# Fitting a minibinder to the charged and greasy surfaces of BHb

This site on BHb, a protein from Cytophagales, poses a mixed chemical problem. Hydrophobic side chains sit among histidines, positively charged residues and loops with exposed backbone, so a binder has to cover the greasy parts without leaving polar groups buried and unpaired. All structures and outcomes here are computed predictions, and none has been tested experimentally.

Target sequence: MNSGSSIYEVLGEEKIKVLVHHFYLYVAETPELRRLYPEKDLAPAEERLFLFLVHVFGGPSTYLEKRGHPMLRRRHFQWPIDEKMRNVWLNCMFKAMDQVEIETDIREALMNYFIKVANHMINR

Starting minibinder, 92 residues: QLLARFEAMSDEEQLAFLRRYLPASQYRYLRRYLEHVAERAEAGDIDEDDLVDLALQASAAERPGEGGRGRVSSDEIFDLILALFRRYAERR

The two are predicted to dock like this:
């Protein structure tokens, strides 16, 4: 009966949008991370991450419908990701989270998720 | 040991347990992910990295302190979902 509220329901779509926007502003300022993105314009990457986070946090399935089940390591196979790069990525994300008002327990849940994903992506 | 008890449950019991603790939208996604795992396993096109990938996504939405009686942490939910995916990925 009590299914509980998802992170998406609590955080809201606009805060996820602001989070992802700031994340990519920091990526653009970080050459070692920026060069992993092949696009000249980061807007498509921003949209993809936005839809991905909306989906995984319990929102609409638009990402799944457009891109299928996310196979993150397979999609990033070409990206050289070591502990240094993981830390750079996490720093960009954590700084972006500072631009959004997030309840403490939700912030902890997001940090735990991003750390797990970033660790999972290490391939060196 | 919650993981050990979960692994001893039947398929139906495992799904009912997760349904209690996941938001309704995430439970629907879990079922779609599980179908996907089964399909790729039948085709011989899934590995442990894929299972971890899918389990991280399926476990992401849980709010601390929400759900049924007795708290299950997001780390525990991840472990349970991964165990479920591994069971479905094994040869039938």

In the starting model, binder helix 3 lies along target H55 and H69. Helix 4 offers aspartates to target R73 and R74, then runs past target F52 and V56 into a loop near target Y113. Residues belong to the binder unless marked as the target's, and each trial is compared with the baseline, meaning the best design up to that point.

## Helices 3 and 4 and their flanking loops

Trial 1 makes D47H and L56F, and all told, the variant is predicted to bind far more weakly. D47 only grazes target R74, whereas L56 nestles against target K116, V117 and H120. A rigid phenyl ring may fit poorly there, but the variant cannot be placed reliably, and the lost negative charge could also matter.

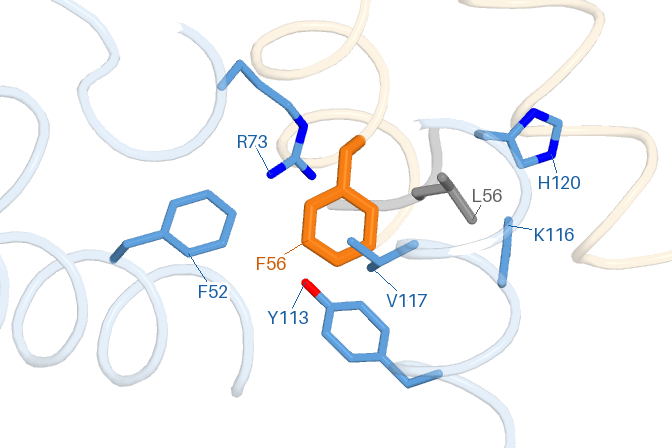
L56F beside target K116, V117 and H120, with the old side chain gray, the new one orange and target residues blue. Here and below, any dashes link polar atoms that lie close in one sampled model; the description keeps to bonds found in a majority of the models.

In trial 2, the binder bearing P23V and R32E is predicted to fall far short of the baseline. P23 skims target S3 to S5, and R32 hydrogen bonds to target S61. Valine frees a backbone that proline restrains, and glutamate reverses a charge. With no dependable model of the complex, either could be responsible.

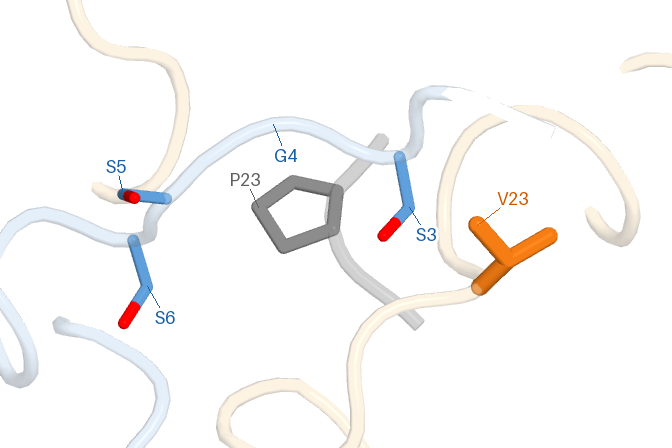
P23V near target S3, G4, S5 and S6, with the variant laid onto the baseline pose.

With D49A and A60R in trial 3, predicted recognition of the target is much poorer, and no clear binding mode emerges. Alanine cannot keep the salt bridge from D49 to target R73. A60 rests against target V56 and Y113, where a long, charged arginine is plausibly hard to accommodate.

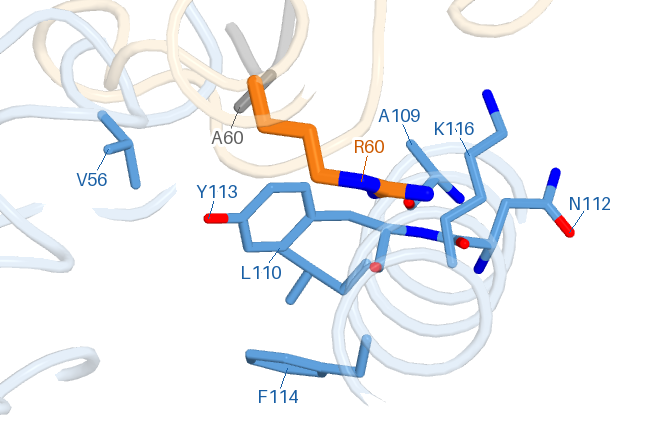
A60R overlaid on the baseline pose, near target V56, A109 and Y113.

Here's what D45N and E66D do in trial 4: they leave predicted affinity about unchanged. The salt bridge from D45 to target R74 fades to a glancing contact, while D66 just reaches target N2 to S5. That bridge looks dispensable, perhaps because D50 also pairs with the same arginine. Neither substitution is kept.

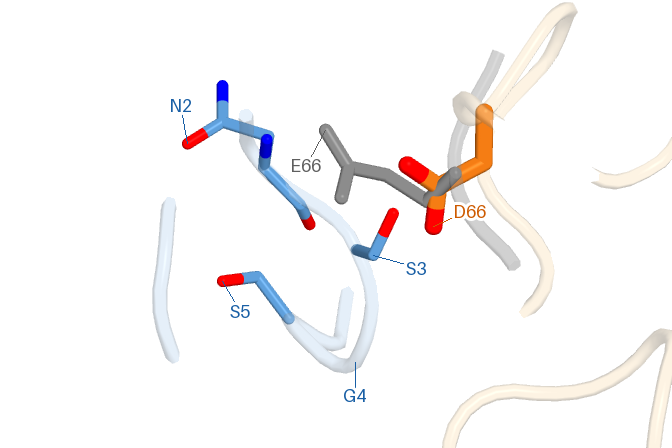
E66D beside target N2, S3, G4 and S5.

Trial 5 pairs P23Q with V52L, and the computed binding outlook is strongly negative. V52 leans on target H120, and a longer leucine might push helix 4 out of position. However, the variant has no trustworthy pose, and it also loses the proline at 23.

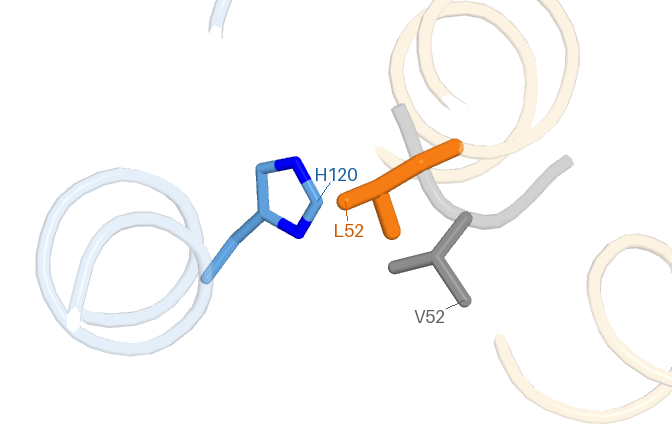
V52L next to target H120.

The R40A and A60P variant of trial 6 is one to drop, with weaker predicted binding and an uncertain placement. Removing R40 should ease repulsion from target R74, but gives up its contact with target M71. Proline at 60 removes a backbone NH and may distort the turn out of helix 4. The starting design remains the baseline.

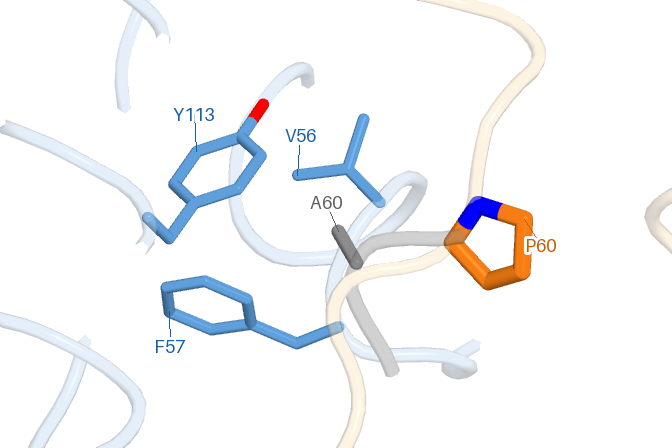
A60P among target V56, F57 and Y113.

## The loop facing the target's N-terminus

Trial 7 makes E62S and G65P, and on balance the variant is predicted to bind more strongly. Position 62 loses a faint contact with target I7, P65 brushes target N2 and S3, and R63 comes away from target S5 and V10. These contacts don't explain the gain, though replacing glycine with proline may stiffen the loop usefully. Both substitutions enter the baseline.

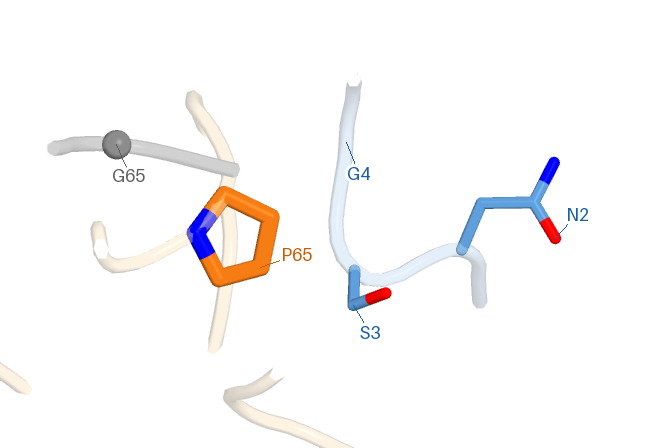
G65P near target N2, S3 and G4.

The binder carrying Q26R and R63I in trial 8 is expected to underperform that baseline. I63 keeps contact with target I106 and adds target S6 and I7, but R26 loses the hydrogen bond that Q26 makes to the backbone of target V56. S25 and Y29 also lose bonds to the backbone of target G58 and S61. The extra packing may not repay those polar losses.

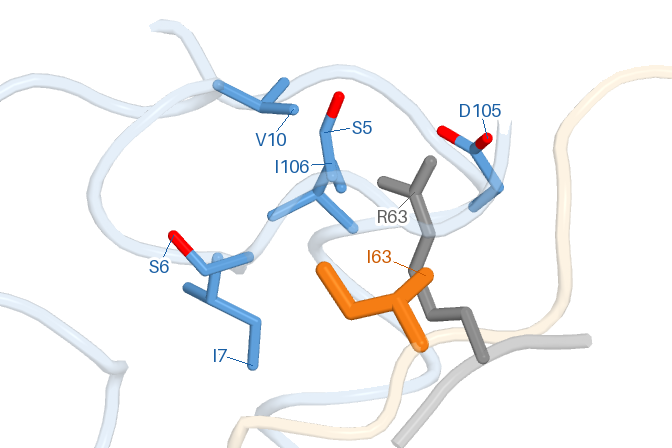
R63I with target S6, I7, D105 and I106.

## Around target H55, H69 and Y113

In trial 9, with R32S and A43R, modelled recognition improves. R32 lies against target L64 in the baseline, whereas the small serine hydrogen bonds to target H69 through both side chain and backbone. Y33 gains contact with target P70, and Q57 switches its hydrogen bond from the backbone of target P70 to target Y113. Position 43 has no lasting contact before or after, so S32 offers the more visible explanation, though it is not isolated. Both are carried forward.

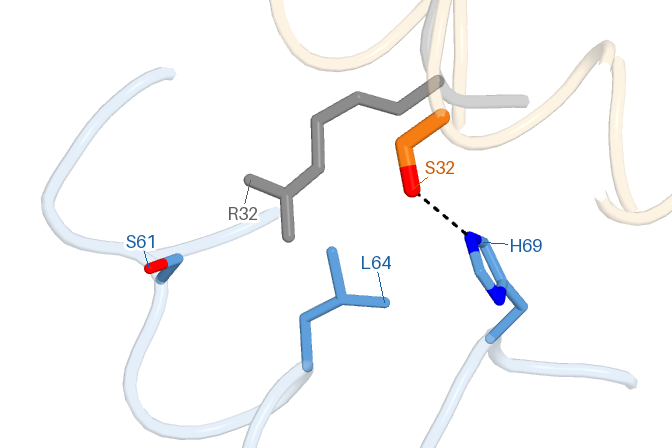
R32S among target S61, L64 and H69.

Here's what Y33L and H36E do in trial 10: they sharply lower predicted affinity. Y33 hydrogen bonds to target H55 and lies against target H69 and P70, while leucine has no hydroxyl and hardly reaches target H69. E36 still touches that histidine, but Y29 loses its bonds to the backbone of target G59 and S61, suggesting a disturbance that spreads along helix 3.

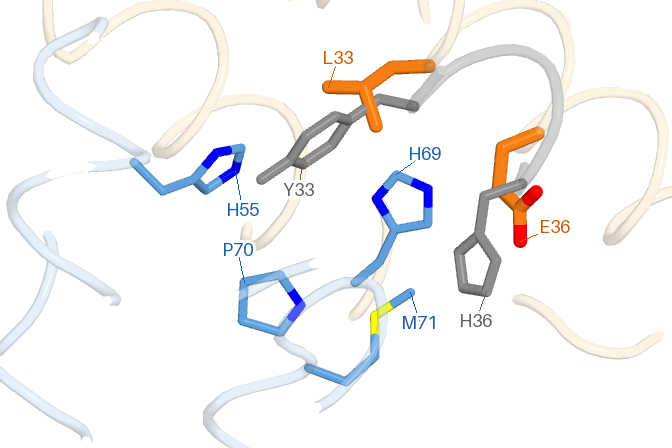
Y33L and H36E facing target H55, H69, P70 and M71.

For D50L with A60Q, trial 11, the predicted outlook is very poor, and the binder finds no convincing position. Leucine cannot replace the salt bridge from D50 to target R74. Glutamine, like arginine earlier, brings polar bulk to the spot where a methyl group meets target V56 and Y113.

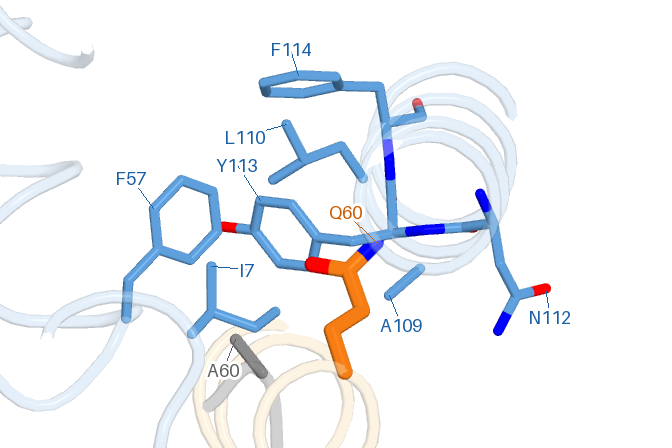
A60Q superimposed on the baseline pose, near target I7, F57 and Y113.

Trial 12's Y33M and L54E variant is a discard, predicted to bind far worse. Methionine keeps contact with target H69 but loses target H55 and P70. E54 gives up leucine's hydrophobic contact with target M71, a poor partner for a carboxylate. A new salt bridge from D47 to target R74 apparently cannot compensate.

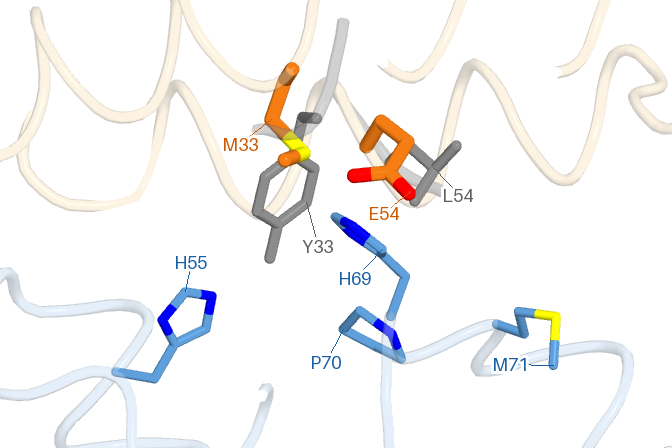
Y33M and L54E near target H55, H69, P70 and M71.

Trial 13 makes Y33Q and H36D, and overall the modelled binding is far weaker. Q33 scarcely meets target H69, and D36 has no consistent contact. Polarity alone seems a poor replacement for the ring surfaces that cover this histidine.

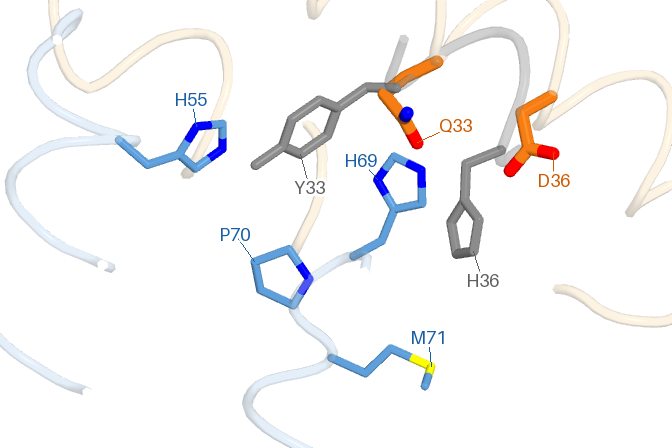
Y33Q and H36D beside target H55, H69, P70 and M71.

In trial 14, the binder bearing S32E and A60P is predicted to trail the baseline badly. E32 loses serine's hydrogen bonds to target H69, while P60 loses target Y113 and only grazes target V56. Each substitution has now appeared in losing designs with different partners, which casts suspicion on both.

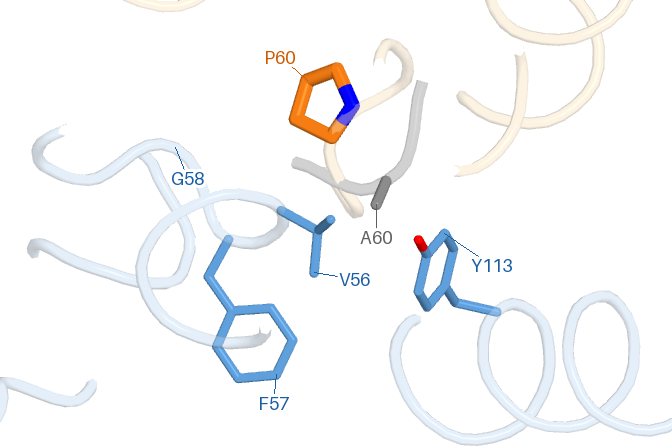
A60P with target V56, F57, G58 and Y113.

With Y33L and A61P in trial 15, computed recognition is about equal to the baseline's. L33 has no stable contact. Proline, lacking an NH, gives up alanine's backbone hydrogen bonds with target I7 and V56, but settles against target I7, A109, L110 and Y113. That packing may offset the loss of tyrosine, or H36E may account for much of the damage in trial 10. Either way, Y33 is not indispensable in every setting. The baseline stays as it is.

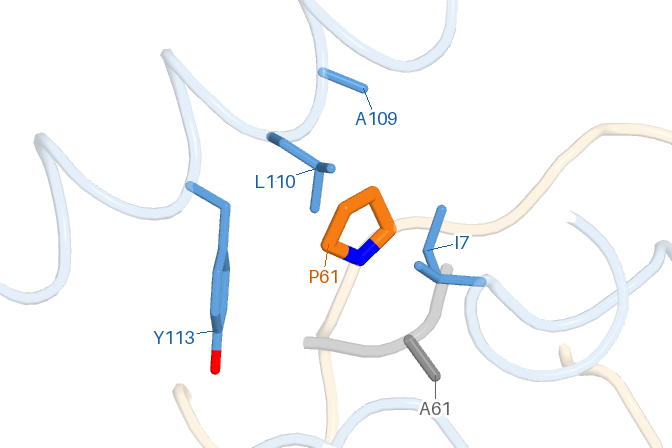
A61P against target I7, A109, L110 and Y113, with the old binder laid onto the new pose.

## Exposed target backbone and the neighbouring hydrophobic patch

Here's what P23D and Y29F do in trial 16: they lower predicted affinity. Phenylalanine stays against target H55 but, without the hydroxyl, loses the hydrogen bonds to the backbone of target G59 and S61. D23 also gives up proline's contact with target S5 and S6, so both changes may contribute.

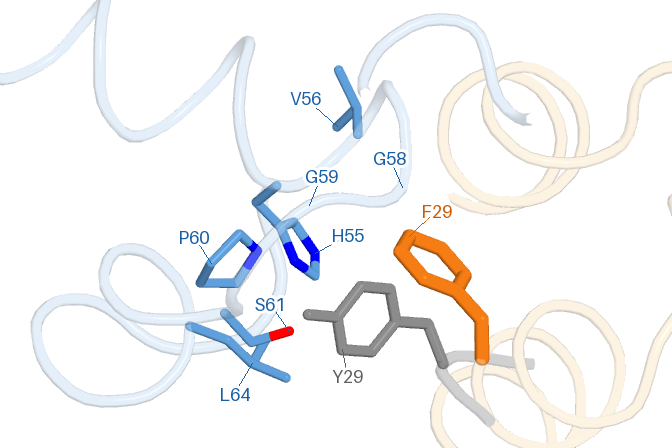
Y29F beside target H55, G59, P60 and S61.

Trial 17 combines Y29F with S32R, and the modelled outlook is strongly negative. F29 again lacks those backbone bonds, and R32 bonds to target S61 in place of target H69. The larger drop than in trial 16 fits a preference for serine at 32, although the two variants also differ at 23.

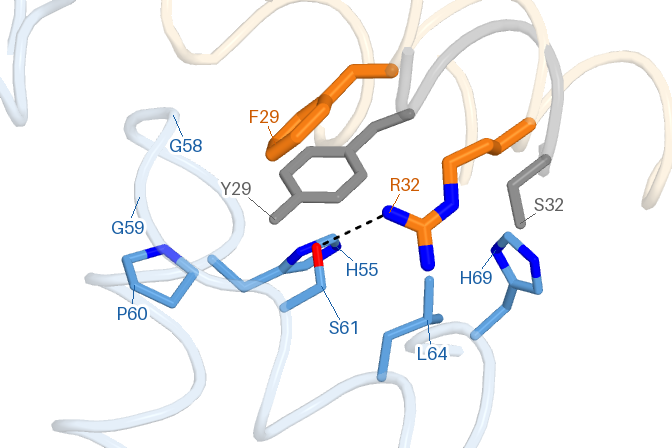
Y29F and S32R near target H55, G58, S61 and H69.

The D53G and R63K variant of trial 18 is set aside, with far worse predicted binding and no reliable pose. D53 hydrogen bonds to the backbone of target L72 and R73 and touches target M71 and H120. Glycine removes that carboxylate and tends to weaken helices. Lysine keeps the charge of R63 but may not reproduce its salt bridge with target D105 or its contact with target I106.

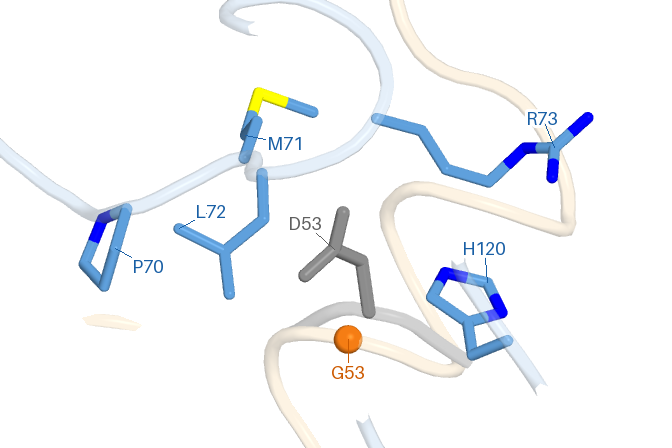
D53G placed on the baseline pose, near target M71, L72, R73 and H120.

Trial 19 makes Q57V and A61P, and all told, the variant is predicted to bind more strongly. V57 loses the hydrogen bond to target Y113 but keeps contact with target F52, V56 and P70, a greasy patch that plausibly suits valine better than an amide. P61 again trades backbone bonds for packing, here against target A109 and Y113. Elsewhere, D47 pairs with target R74 and D53 bonds to target H120. Neither substitution is tested alone, and both are kept.

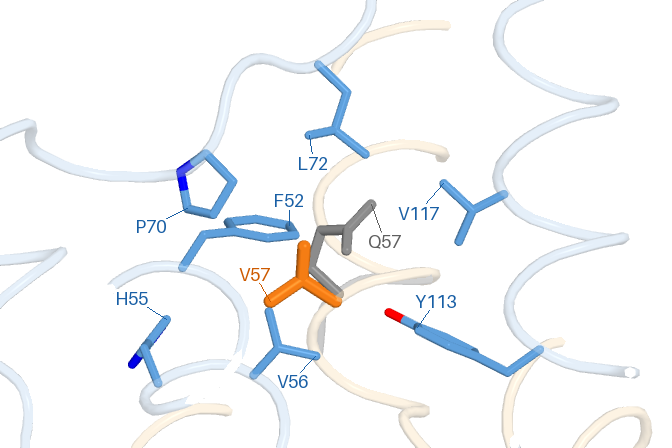
Q57V among target F52, V56, P70 and Y113.

## The interface as a whole

The best design comes from trial 19 and carries R32S, A43R, Q57V, A61P, E62S and G65P. Its interface is modelled with confidence, and it is predicted to bind far better than the start.

Final sequence: QLLARFEAMSDEEQLAFLRRYLPASQYRYLRSYLEHVAERAERGDIDEDDLVDLALVASAPSRPPEGGRGRVSSDEIFDLILALFRRYAERR

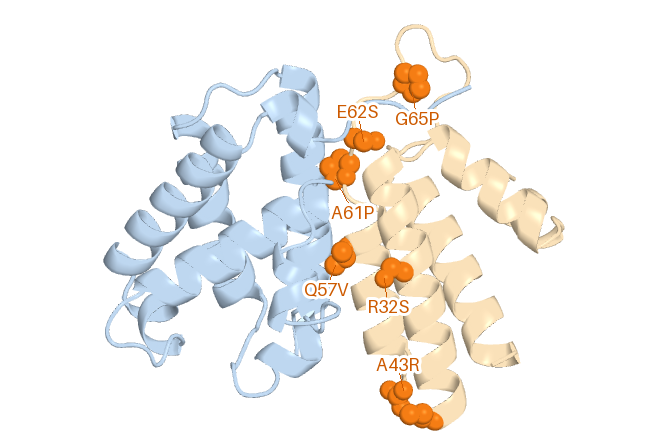
The final complex, with the target pale blue, the binder pale orange and side chains that differ from the start as orange spheres.

Because substitutions come in pairs, preferences at single positions are inferences. On helix 4, the predictions favor acidic residues followed by compact hydrophobic ones. D49 and D50 pair with target R73 and R74, and D53 holds the backbone of target L72 and R73. V52 and L56 sit against target H120, and V57 covers target F52, V56 and P70. In the following loop, they favor a small alanine at 60 and accommodate prolines at 61 and 65.

Along helix 3, the favored side chains offer well-placed hydrogen bonds: tyrosine at 29 for the backbone of target G59 and S61, serine at 32 and histidine at 36 for target H69, and usually tyrosine at 33 for target H55. The predictions argue against enlarging 52, 56 or 60, putting proline at 60, removing the helix 4 aspartates, or replacing P23 or R63. They also disfavor acids at 32, 36 and 54, so negative charge is best placed where a target cation or backbone NH can meet it.